# Nanobody swaps against a DUF721 protein from Inhella

A glycine, bare of any side chain, sits just after two lysines in a helix of the target, the DUF721 domain-containing protein from Inhella. Leucines, a phenylalanine, a glutamine and an arginine lie nearby in this mostly helical site. The binder is a 115-residue nanobody, numbered sequentially rather than by an antibody scheme.

Target sequence: MSGPRYLHRPLRPTVPAAVPVSQALQAHAGLVHLTQMAQAAQARLTTVKKGLPVSMHGSLVAGAVDEEGWTLLVTSAAAAAKLRQFQPQLQALLQARFGPGLLRIKRTV

Starting nanobody: QVQLVESGGGLVQAGGSLRLSCAASGFTSPILFMYWYRQAPGKEREWVAAISLFTGDTEYADSVKGRFTISRDNAKNTVYLQMNSLKPEDTAVYYCYVKGSREYWGQGTQVTVSA

Predicted starting complex, target first:
């Protein structure tokens, strides 16, 4: 049923009006899925932060959760290098909490 | 050489408490987390708790939250698992675990909770 995919779809560009029941049900299911994916990404970020000093927390942004794992986005080169040093250990914590998956560490601009 | 040595298991009645210990030695690189896992008969090994050796922050499986407490003594390179309000479903072999350059497991300590 639910999968790890992102749904982005505007429902109404101008004025709210009644929509067909089938369209309303599809839009609601898409919003529930998007919310679940955002919550899953944030939960993984919160968990990773438990192994890291508070000074590093501001450099971390939750990335995508998909079937292969999870992406941690990092805004500082220094933080990214340190996180890559500990990637296997951070991945093991995430796997203990959330099940199988890869931790991908990617630098943002 | 790397060693993880568990102790403190035993037989206890439901509602009782036990405290497990895991002493770690022989690691040559920094270890960020230590873990408790358990394996009940006929089941897969499951995660129970983790503690950061760096920050002291903890994580717990939902099934043990509020009943189990993981703690550390960095001077002794030892972690503890305080298990309170024990239930028969907590019966398992409890393992200490570390992910370093590879995975390291202790030999386990048996916990048996009788009704």
């Amino acid at each position: 049923m639910s999968g790890p995919r992102y749904l982005h779809r505007p429902l109404r560009p101008t004025v709210p009006a009644a929509v067909p029941v089938s369209q309303a049900l599809q839009a609601h299911a898409g919003l529930v899925h998007l919310t679940q994916m955002a919550q899953a990404a944030q939960a993984r970020l919160t968990t990773v932060k438990k192994g890291l000093p508070v000074s590093m927390h501001g450099s971390l942004v939750a990335g995508a959760v998909d079937e292969e794992g999870w992406t941690l986005l990092v805004t500082s080169a220094a933080a990214a290098a340190k996180l890559r040093q500990f990637q296997p250990q951070l991945q093991a914590l995430l796997q203990a909490r959330f099940g199988p998956g890869l931790l991908r560490i990617k630098r943002t601009v | 050489q790397v060693q993880l040595v568990e102790s403190g298991g035993g037989l206890v009645q439901a509602g009782g408490s036990l405290r497990l210990s895991c002493a770690a030695s022989g690691f040559t690189s920094p270890i960020l987390f230590m873990y408790w896992y358990r394996q009940a008969p006929g089941k897969e090994r499951e995660w129970v708790a983790a503690i950061s050796l760096f920050t002291g922050d903890t994580e717990y499986a939902d099934s043990v939250k509020g009943r189990f407490t993981i703690s550390r003594d960095n001077a002794k390179n030892t972690v503890y698992l305080q298990m309170n309000s024990l239930k028969p479903e907590d019966t398992a072999v409890y393992y200490c675990y570390v992910k370093g350059s590879r995975e390291y497991w202790g030999q386990g300590t048996q916990v048996t909770v009788s009704a």

Every structure and verdict here comes from prediction, with no affinity measured. Each step makes one swap in the parent sequence, the best design up to that point, and is judged against it.

## Step 1: F33Y

Predicted affinity decreases sharply. In the parent, CDR1 residue Phe33 rests against the target's Gly51, Gln89, Leu90 and Leu93, whereas the variant cannot be placed reliably. The added hydroxyl may lack room or a polar partner in this largely nonpolar patch.

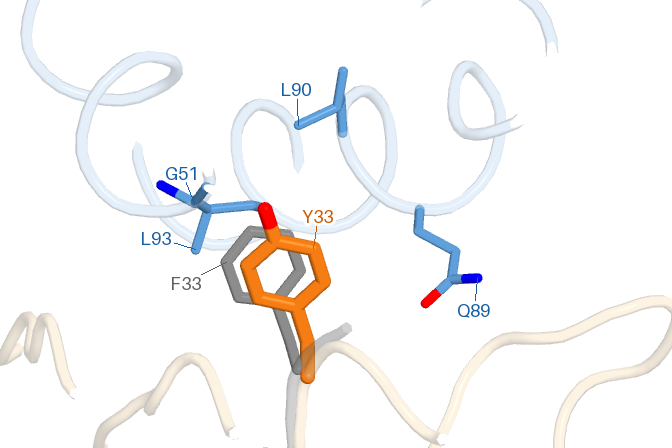
F33Y overlaid on the parent pose near Gly51, Gln89, Leu90 and Leu93, with the old side chain gray, the new one orange and target residues blue. Only one of the repeated predictions is pictured each time, with dashes for its possible hydrogen bonds; some don't hold up in repeat predictions, and the text doesn't count them.

## Step 2: I31K

Computed binding goes down steeply. Ile31 in CDR1 only grazes the target's Gln89, yet lysine leaves the complex uncertain. So light a contact does not explain the loss.

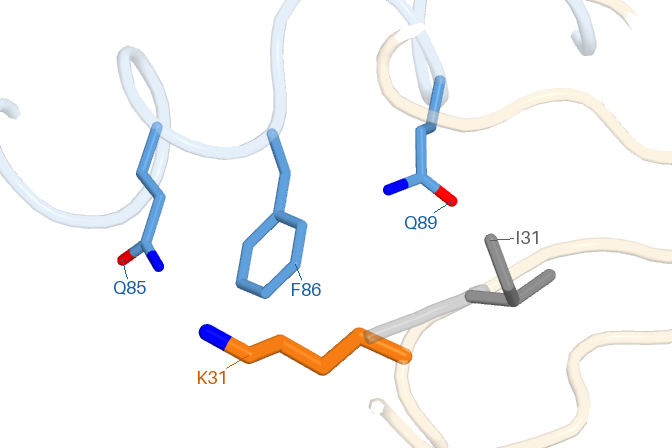
I31K overlaid on the parent pose, with target Gln85, Phe86 and Gln89.

## Step 3: F33I

This swap is far inferior by the score, and its pose is unreliable. Isoleucine is hydrophobic too, but it probably cannot reproduce the flat ring's reach from the target's Gly51 to Leu90 and Leu93.

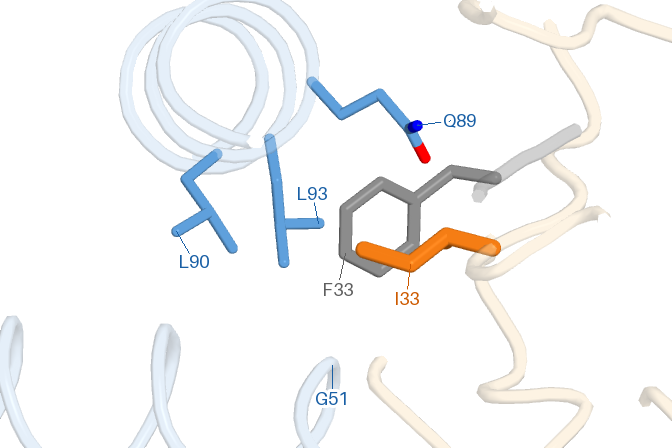
F33I beside target Gly51, Gln89, Leu90 and Leu93.

## Step 4: F33V

Valine is expected to reduce affinity greatly. No dependable arrangement replaces Phe33's contacts with the target's glycine and leucines. A still shorter side chain would presumably leave that space unfilled.

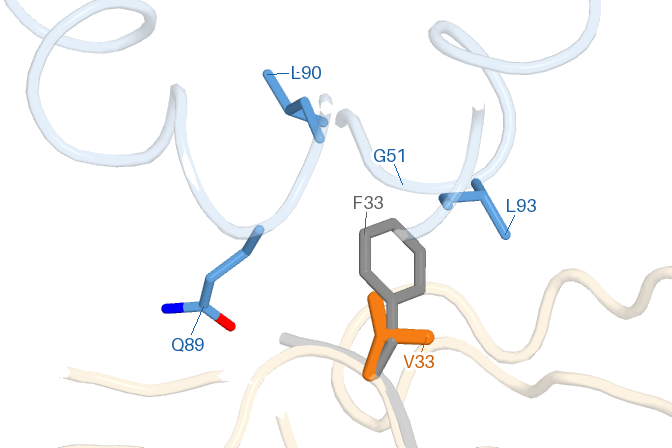
F33V overlaid on the parent pose, with target Gly51, Gln89, Leu90 and Leu93.

## Step 5: F54Y

Predicted affinity is essentially unchanged, and the parent sequence stays. Either ring at this CDR2 position lies against Pro53 in a target loop. Aromatic faces pair well with proline, and the hydroxyl appears to make little difference.

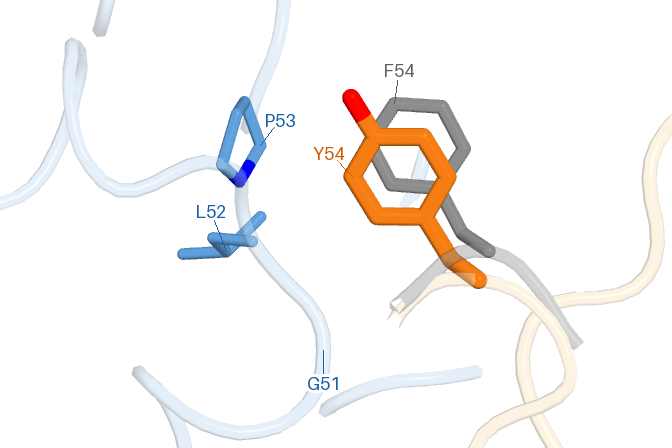
F54Y beside target Gly51, Leu52 and Pro53.

## Step 6: E59A

Computed binding goes down heavily. Glu59 in CDR2 leans on the target's Lys50 and forms salt bridges with both Lys50 and Arg97; with alanine, the pose is in doubt. Charge and bulk vanish together, so either could account for the drop.

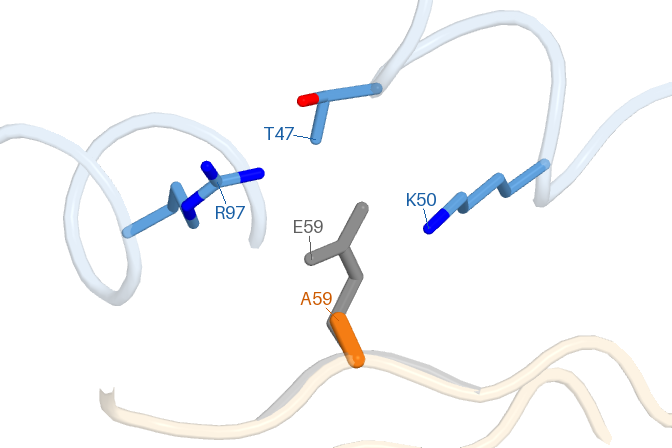
E59A overlaid on the parent pose, with target Thr47, Lys50 and Arg97.

## Step 7: Y35R

Arginine is much inferior by the score. Tyr35, at the end of CDR1, touches the target's Leu93 and Ala96 and hydrogen-bonds to the Leu93 backbone. The variant has no trustworthy pose, perhaps because a long, charged side chain suits that nonpolar stretch poorly.

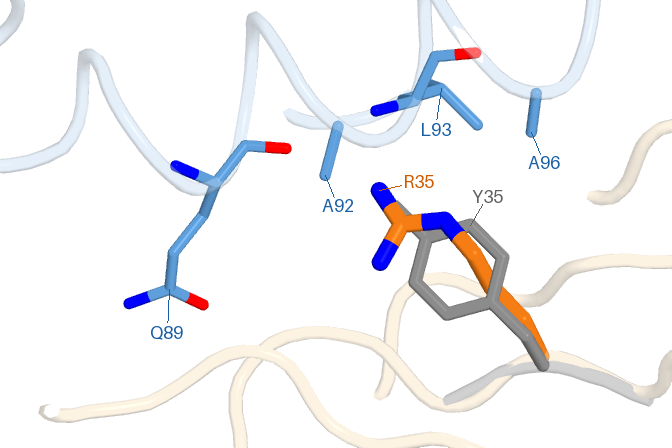
Y35R overlaid on the parent pose, with target Gln89, Ala92, Leu93 and Ala96.

## Step 8: P30A

Predicted affinity decreases. Pro30 in CDR1 meets the target's Phe86 and makes a backbone hydrogen bond to Gln89, while the alanine variant's placement is uncertain. Proline may contribute both a contact surface and stiffness in the loop.

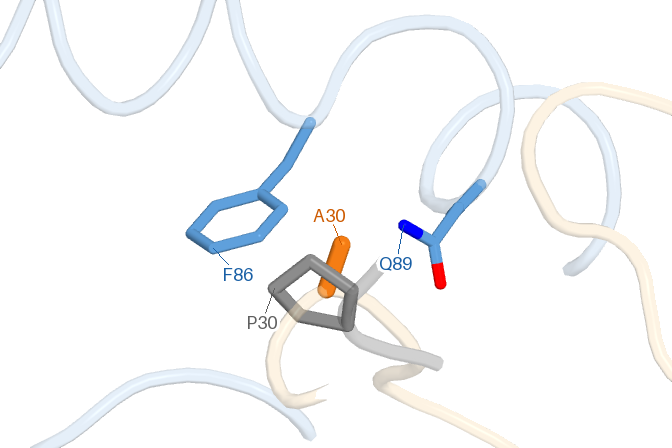
P30A beside target Phe86 and Gln89.

## Step 9: Y35N

Asparagine is expected to enhance affinity, and the swap enters the parent sequence. Asn35 only brushes the target's Leu93, giving up tyrosine's hydrogen bond and Ala96 contact. Elsewhere, the binder's Glu59 gains a hydrogen bond to target Thr47. A smaller, neutral residue may let the surfaces settle differently, though the local contacts alone do not explain the gain.

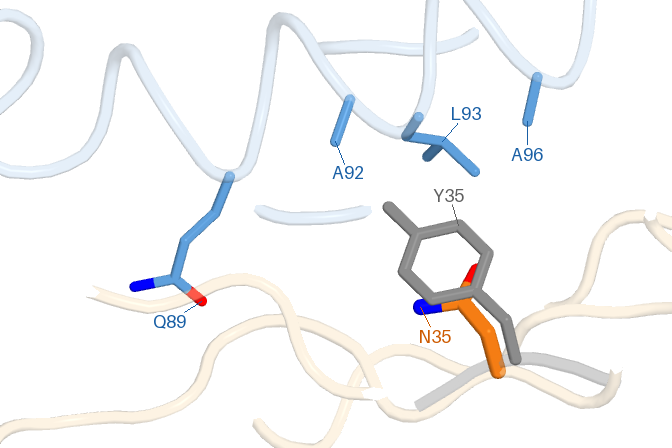
Y35N beside target Gln89, Ala92, Leu93 and Ala96.

## Step 10: F54L

Computed binding goes down. In the updated parent, Phe54 just skims the target's Gly51 and Phe86, whereas leucine sits against Pro53. That contact leaves the decline unexplained, but the tolerance of tyrosine in step 5 suggests a preference for an aromatic ring.

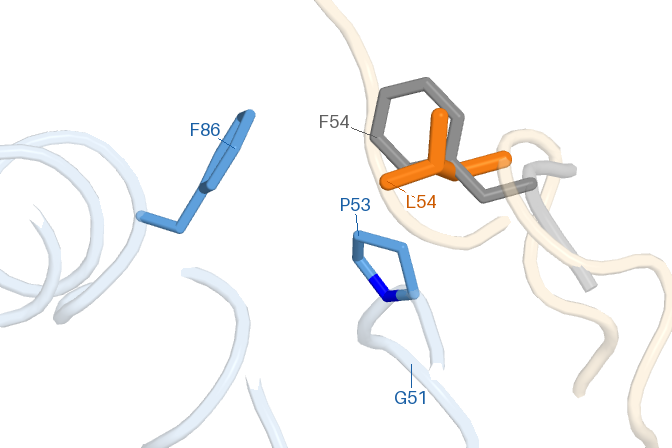
F54L beside target Gly51, Pro53 and Phe86.

## Step 11: L32P

A large decrease in predicted affinity follows, with no reliable pose. Leu32 in CDR1 contacts the target's Phe86, Gln89 and Leu90, and its backbone hydrogen-bonds to Gln89. Proline has less reach and no backbone NH, so it could disturb both the packing and the loop's shape.

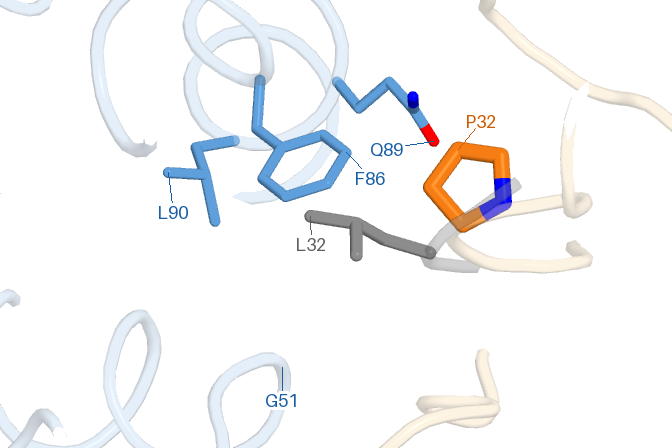
L32P overlaid on the parent pose, with target Gly51, Phe86, Gln89 and Leu90.

## Step 12: S52N

The variant is far inferior by the score. The binder's Ser52, in CDR2, makes only faint contact with target Lys50 and Gly51, and asparagine leaves the binding mode unresolved. There may be too little room for a larger side chain.

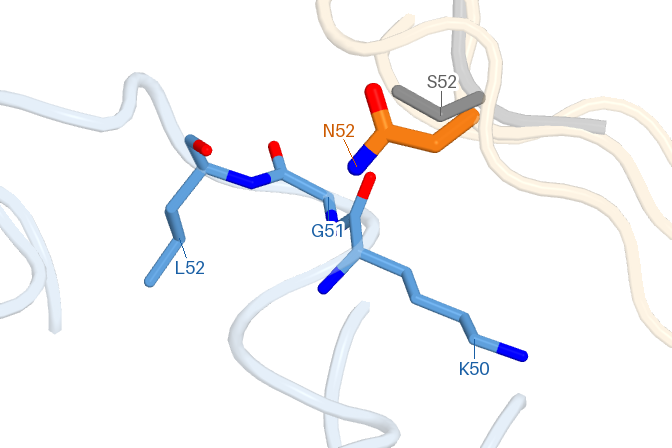
S52N overlaid on the parent pose, with target Lys50, Gly51 and Leu52.

## Step 13: F33Y

Retested with Asn35 present, tyrosine is again expected to reduce affinity severely. The parent's Phe33 now lies against the target's Gly51, Leu90 and Leu93, while the variant cannot be positioned with confidence. Shrinking residue 35 apparently does not make the hydroxyl acceptable.

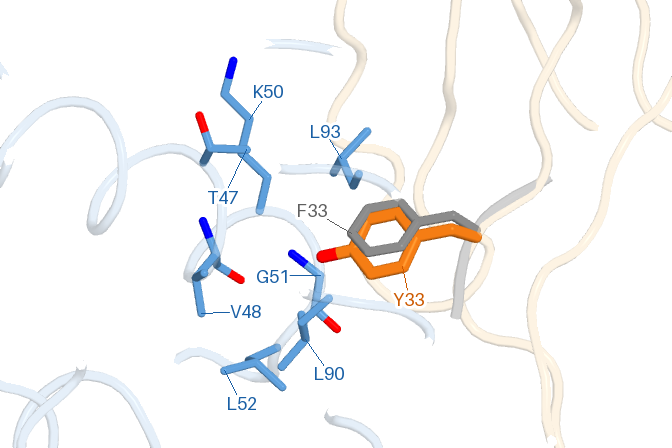
F33Y overlaid on the parent pose, with target residues including Gly51, Leu90 and Leu93.

## Step 14: F33V

Computed binding goes down sharply in this background too. The ring's contacts with target Gly51, Leu90 and Leu93 give way to an uncertain complex, supporting the inference that both size and shape matter here.

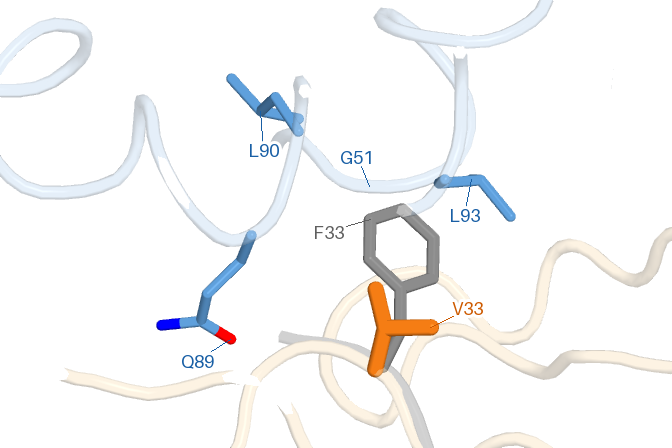
F33V overlaid on the parent pose, with target Gly51, Gln89, Leu90 and Leu93.

## Step 15: T55I

Predicted affinity decreases greatly, and the pose becomes doubtful. Thr55 in CDR2 hydrogen-bonds to the backbone of target Lys50 and touches target Leu52. Isoleucine keeps the branched shape but adds bulk and lacks the hydroxyl that probably supplies this bond.

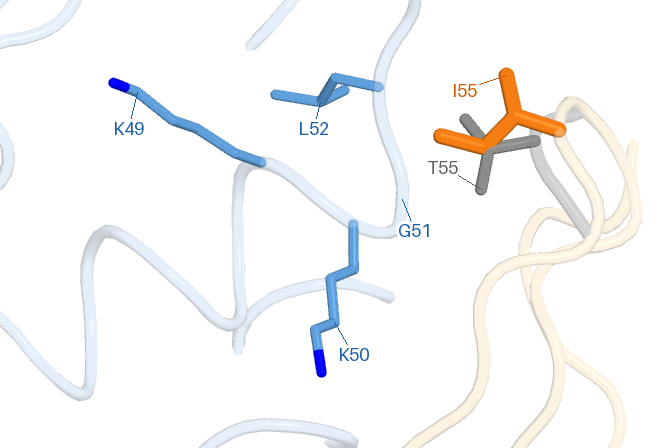
T55I beside target Lys49, Lys50, Gly51 and Leu52.

## Step 16: D57W

Tryptophan proves far inferior by the score. Asp57 in CDR2 rests against the target's Lys50, and Trp57 extends that contact to Thr47 and Leu93. The binder's Phe33 gains packing and a backbone hydrogen bond with target Gln89, and its Ser52 bonds to the Gly51 backbone.

However, the binder's Thr58 loses its backbone bond to Lys50, and Glu59 loses its Thr47 bond and Lys50 packing. Disrupting this grip, and removing a negative charge beside the lysine, may outweigh the added surface.

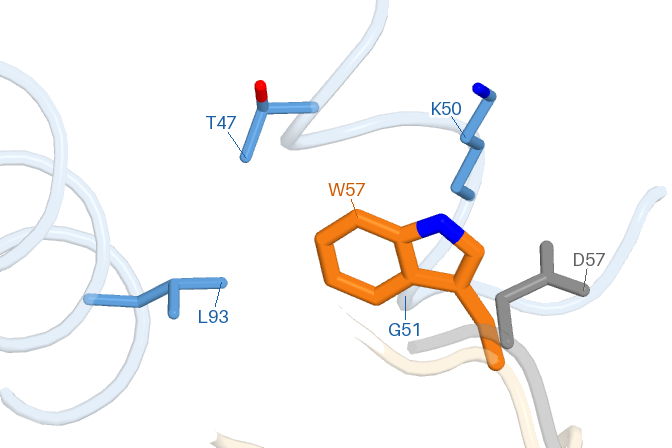
D57W beside target Thr47, Lys50, Gly51 and Leu93.

## Step 17: E59V

Computed binding goes up, and valine is carried forward alongside Asn35. Glutamate's salt bridges to target Lys50 and Arg97 and its contacts with Thr47 disappear; Val59 nestles against Lys50 and Arg97 instead. The binder's Leu32 also reaches target Gly51, and its Phe54 reaches Phe86.

Lysine and arginine have long hydrocarbon stems that a nonpolar group can cover. Alanine in step 6 may have been too small for this, although that comparison predates Y35N.

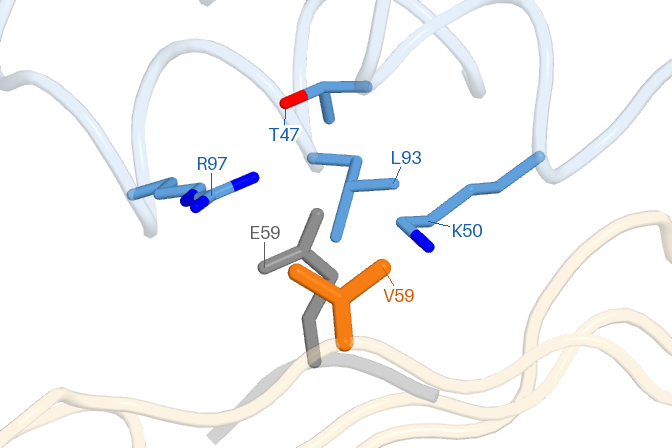
E59V beside target Thr47, Lys50, Leu93 and Arg97.

## Step 18: S52G

Glycine is expected to enhance affinity and joins the parent sequence. Like serine, it only grazes the target's Lys50 and Gly51. The binder's Val59 gains contact with Leu93, while its Phe54 leaves Phe86 and its Thr55 leaves target Leu52. Together with the asparagine result, this suggests that minimal bulk, or a more flexible backbone, helps CDR2 settle.

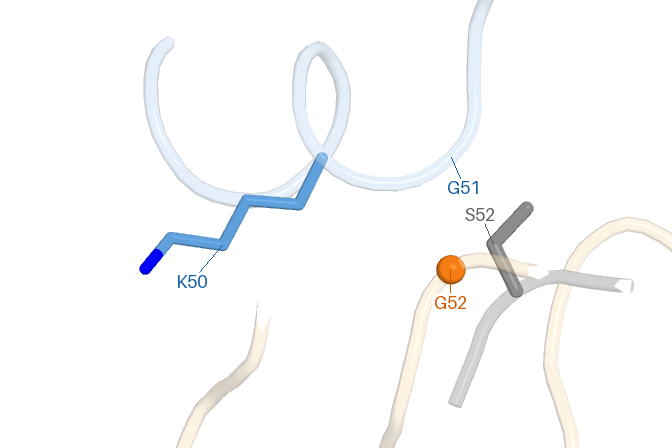
S52G beside target Lys50 and Gly51.

## What this target wants

The best design combines Y35N, E59V and S52G. It is far superior to the start by the score, and its interface is modelled with confidence.

Final nanobody: QVQLVESGGGLVQAGGSLRLSCAASGFTSPILFMNWYRQAPGKEREWVAAIGLFTGDTVYADSVKGRFTISRDNAKNTVYLQMNSLKPEDTAVYYCYVKGSREYWGQGTQVTVSA

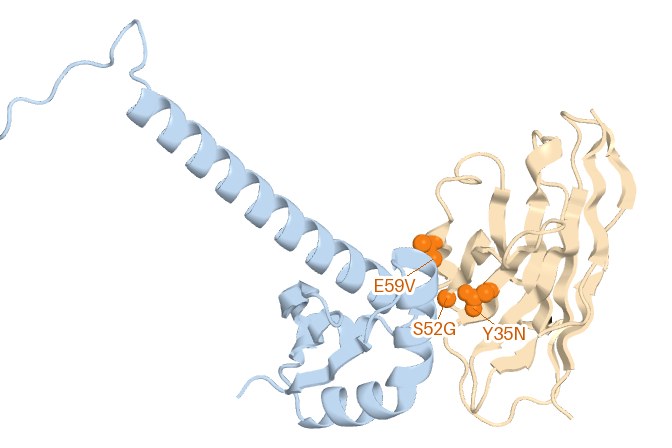
The final complex, with the target pale blue, the binder pale orange and side chains that differ from the start as orange spheres.

The predictions favor a hydrophobic CDR1. Pro30 and Leu32 cover the target's Phe86 and hold Gln89 through backbone hydrogen bonds, while Phe33 lies across target Lys50, Gly51 and Leu93. Position 33 prefers phenylalanine to tyrosine, isoleucine or valine.

In CDR2, the models favor surrounding the target's Lys50 with hydrogen bonds from Thr55 and Thr58 and with the small, acidic Asp57. An aromatic ring suits position 54, near target Pro53, and valine suits position 59, against Leu93 and Arg97. Framework Trp47 covers target Leu93, Ala96 and Arg97, and CDR3 Lys99 meets Pro88, Gln89 and Ala92, though neither binder position is varied here.

Small, neutral side chains are favored at binder positions 35 and 52, namely asparagine and glycine. The predictions argue against positive charge at 31 or 35, proline at 32, alanine at 30 or 59, and extra bulk at 52, 55 or 57.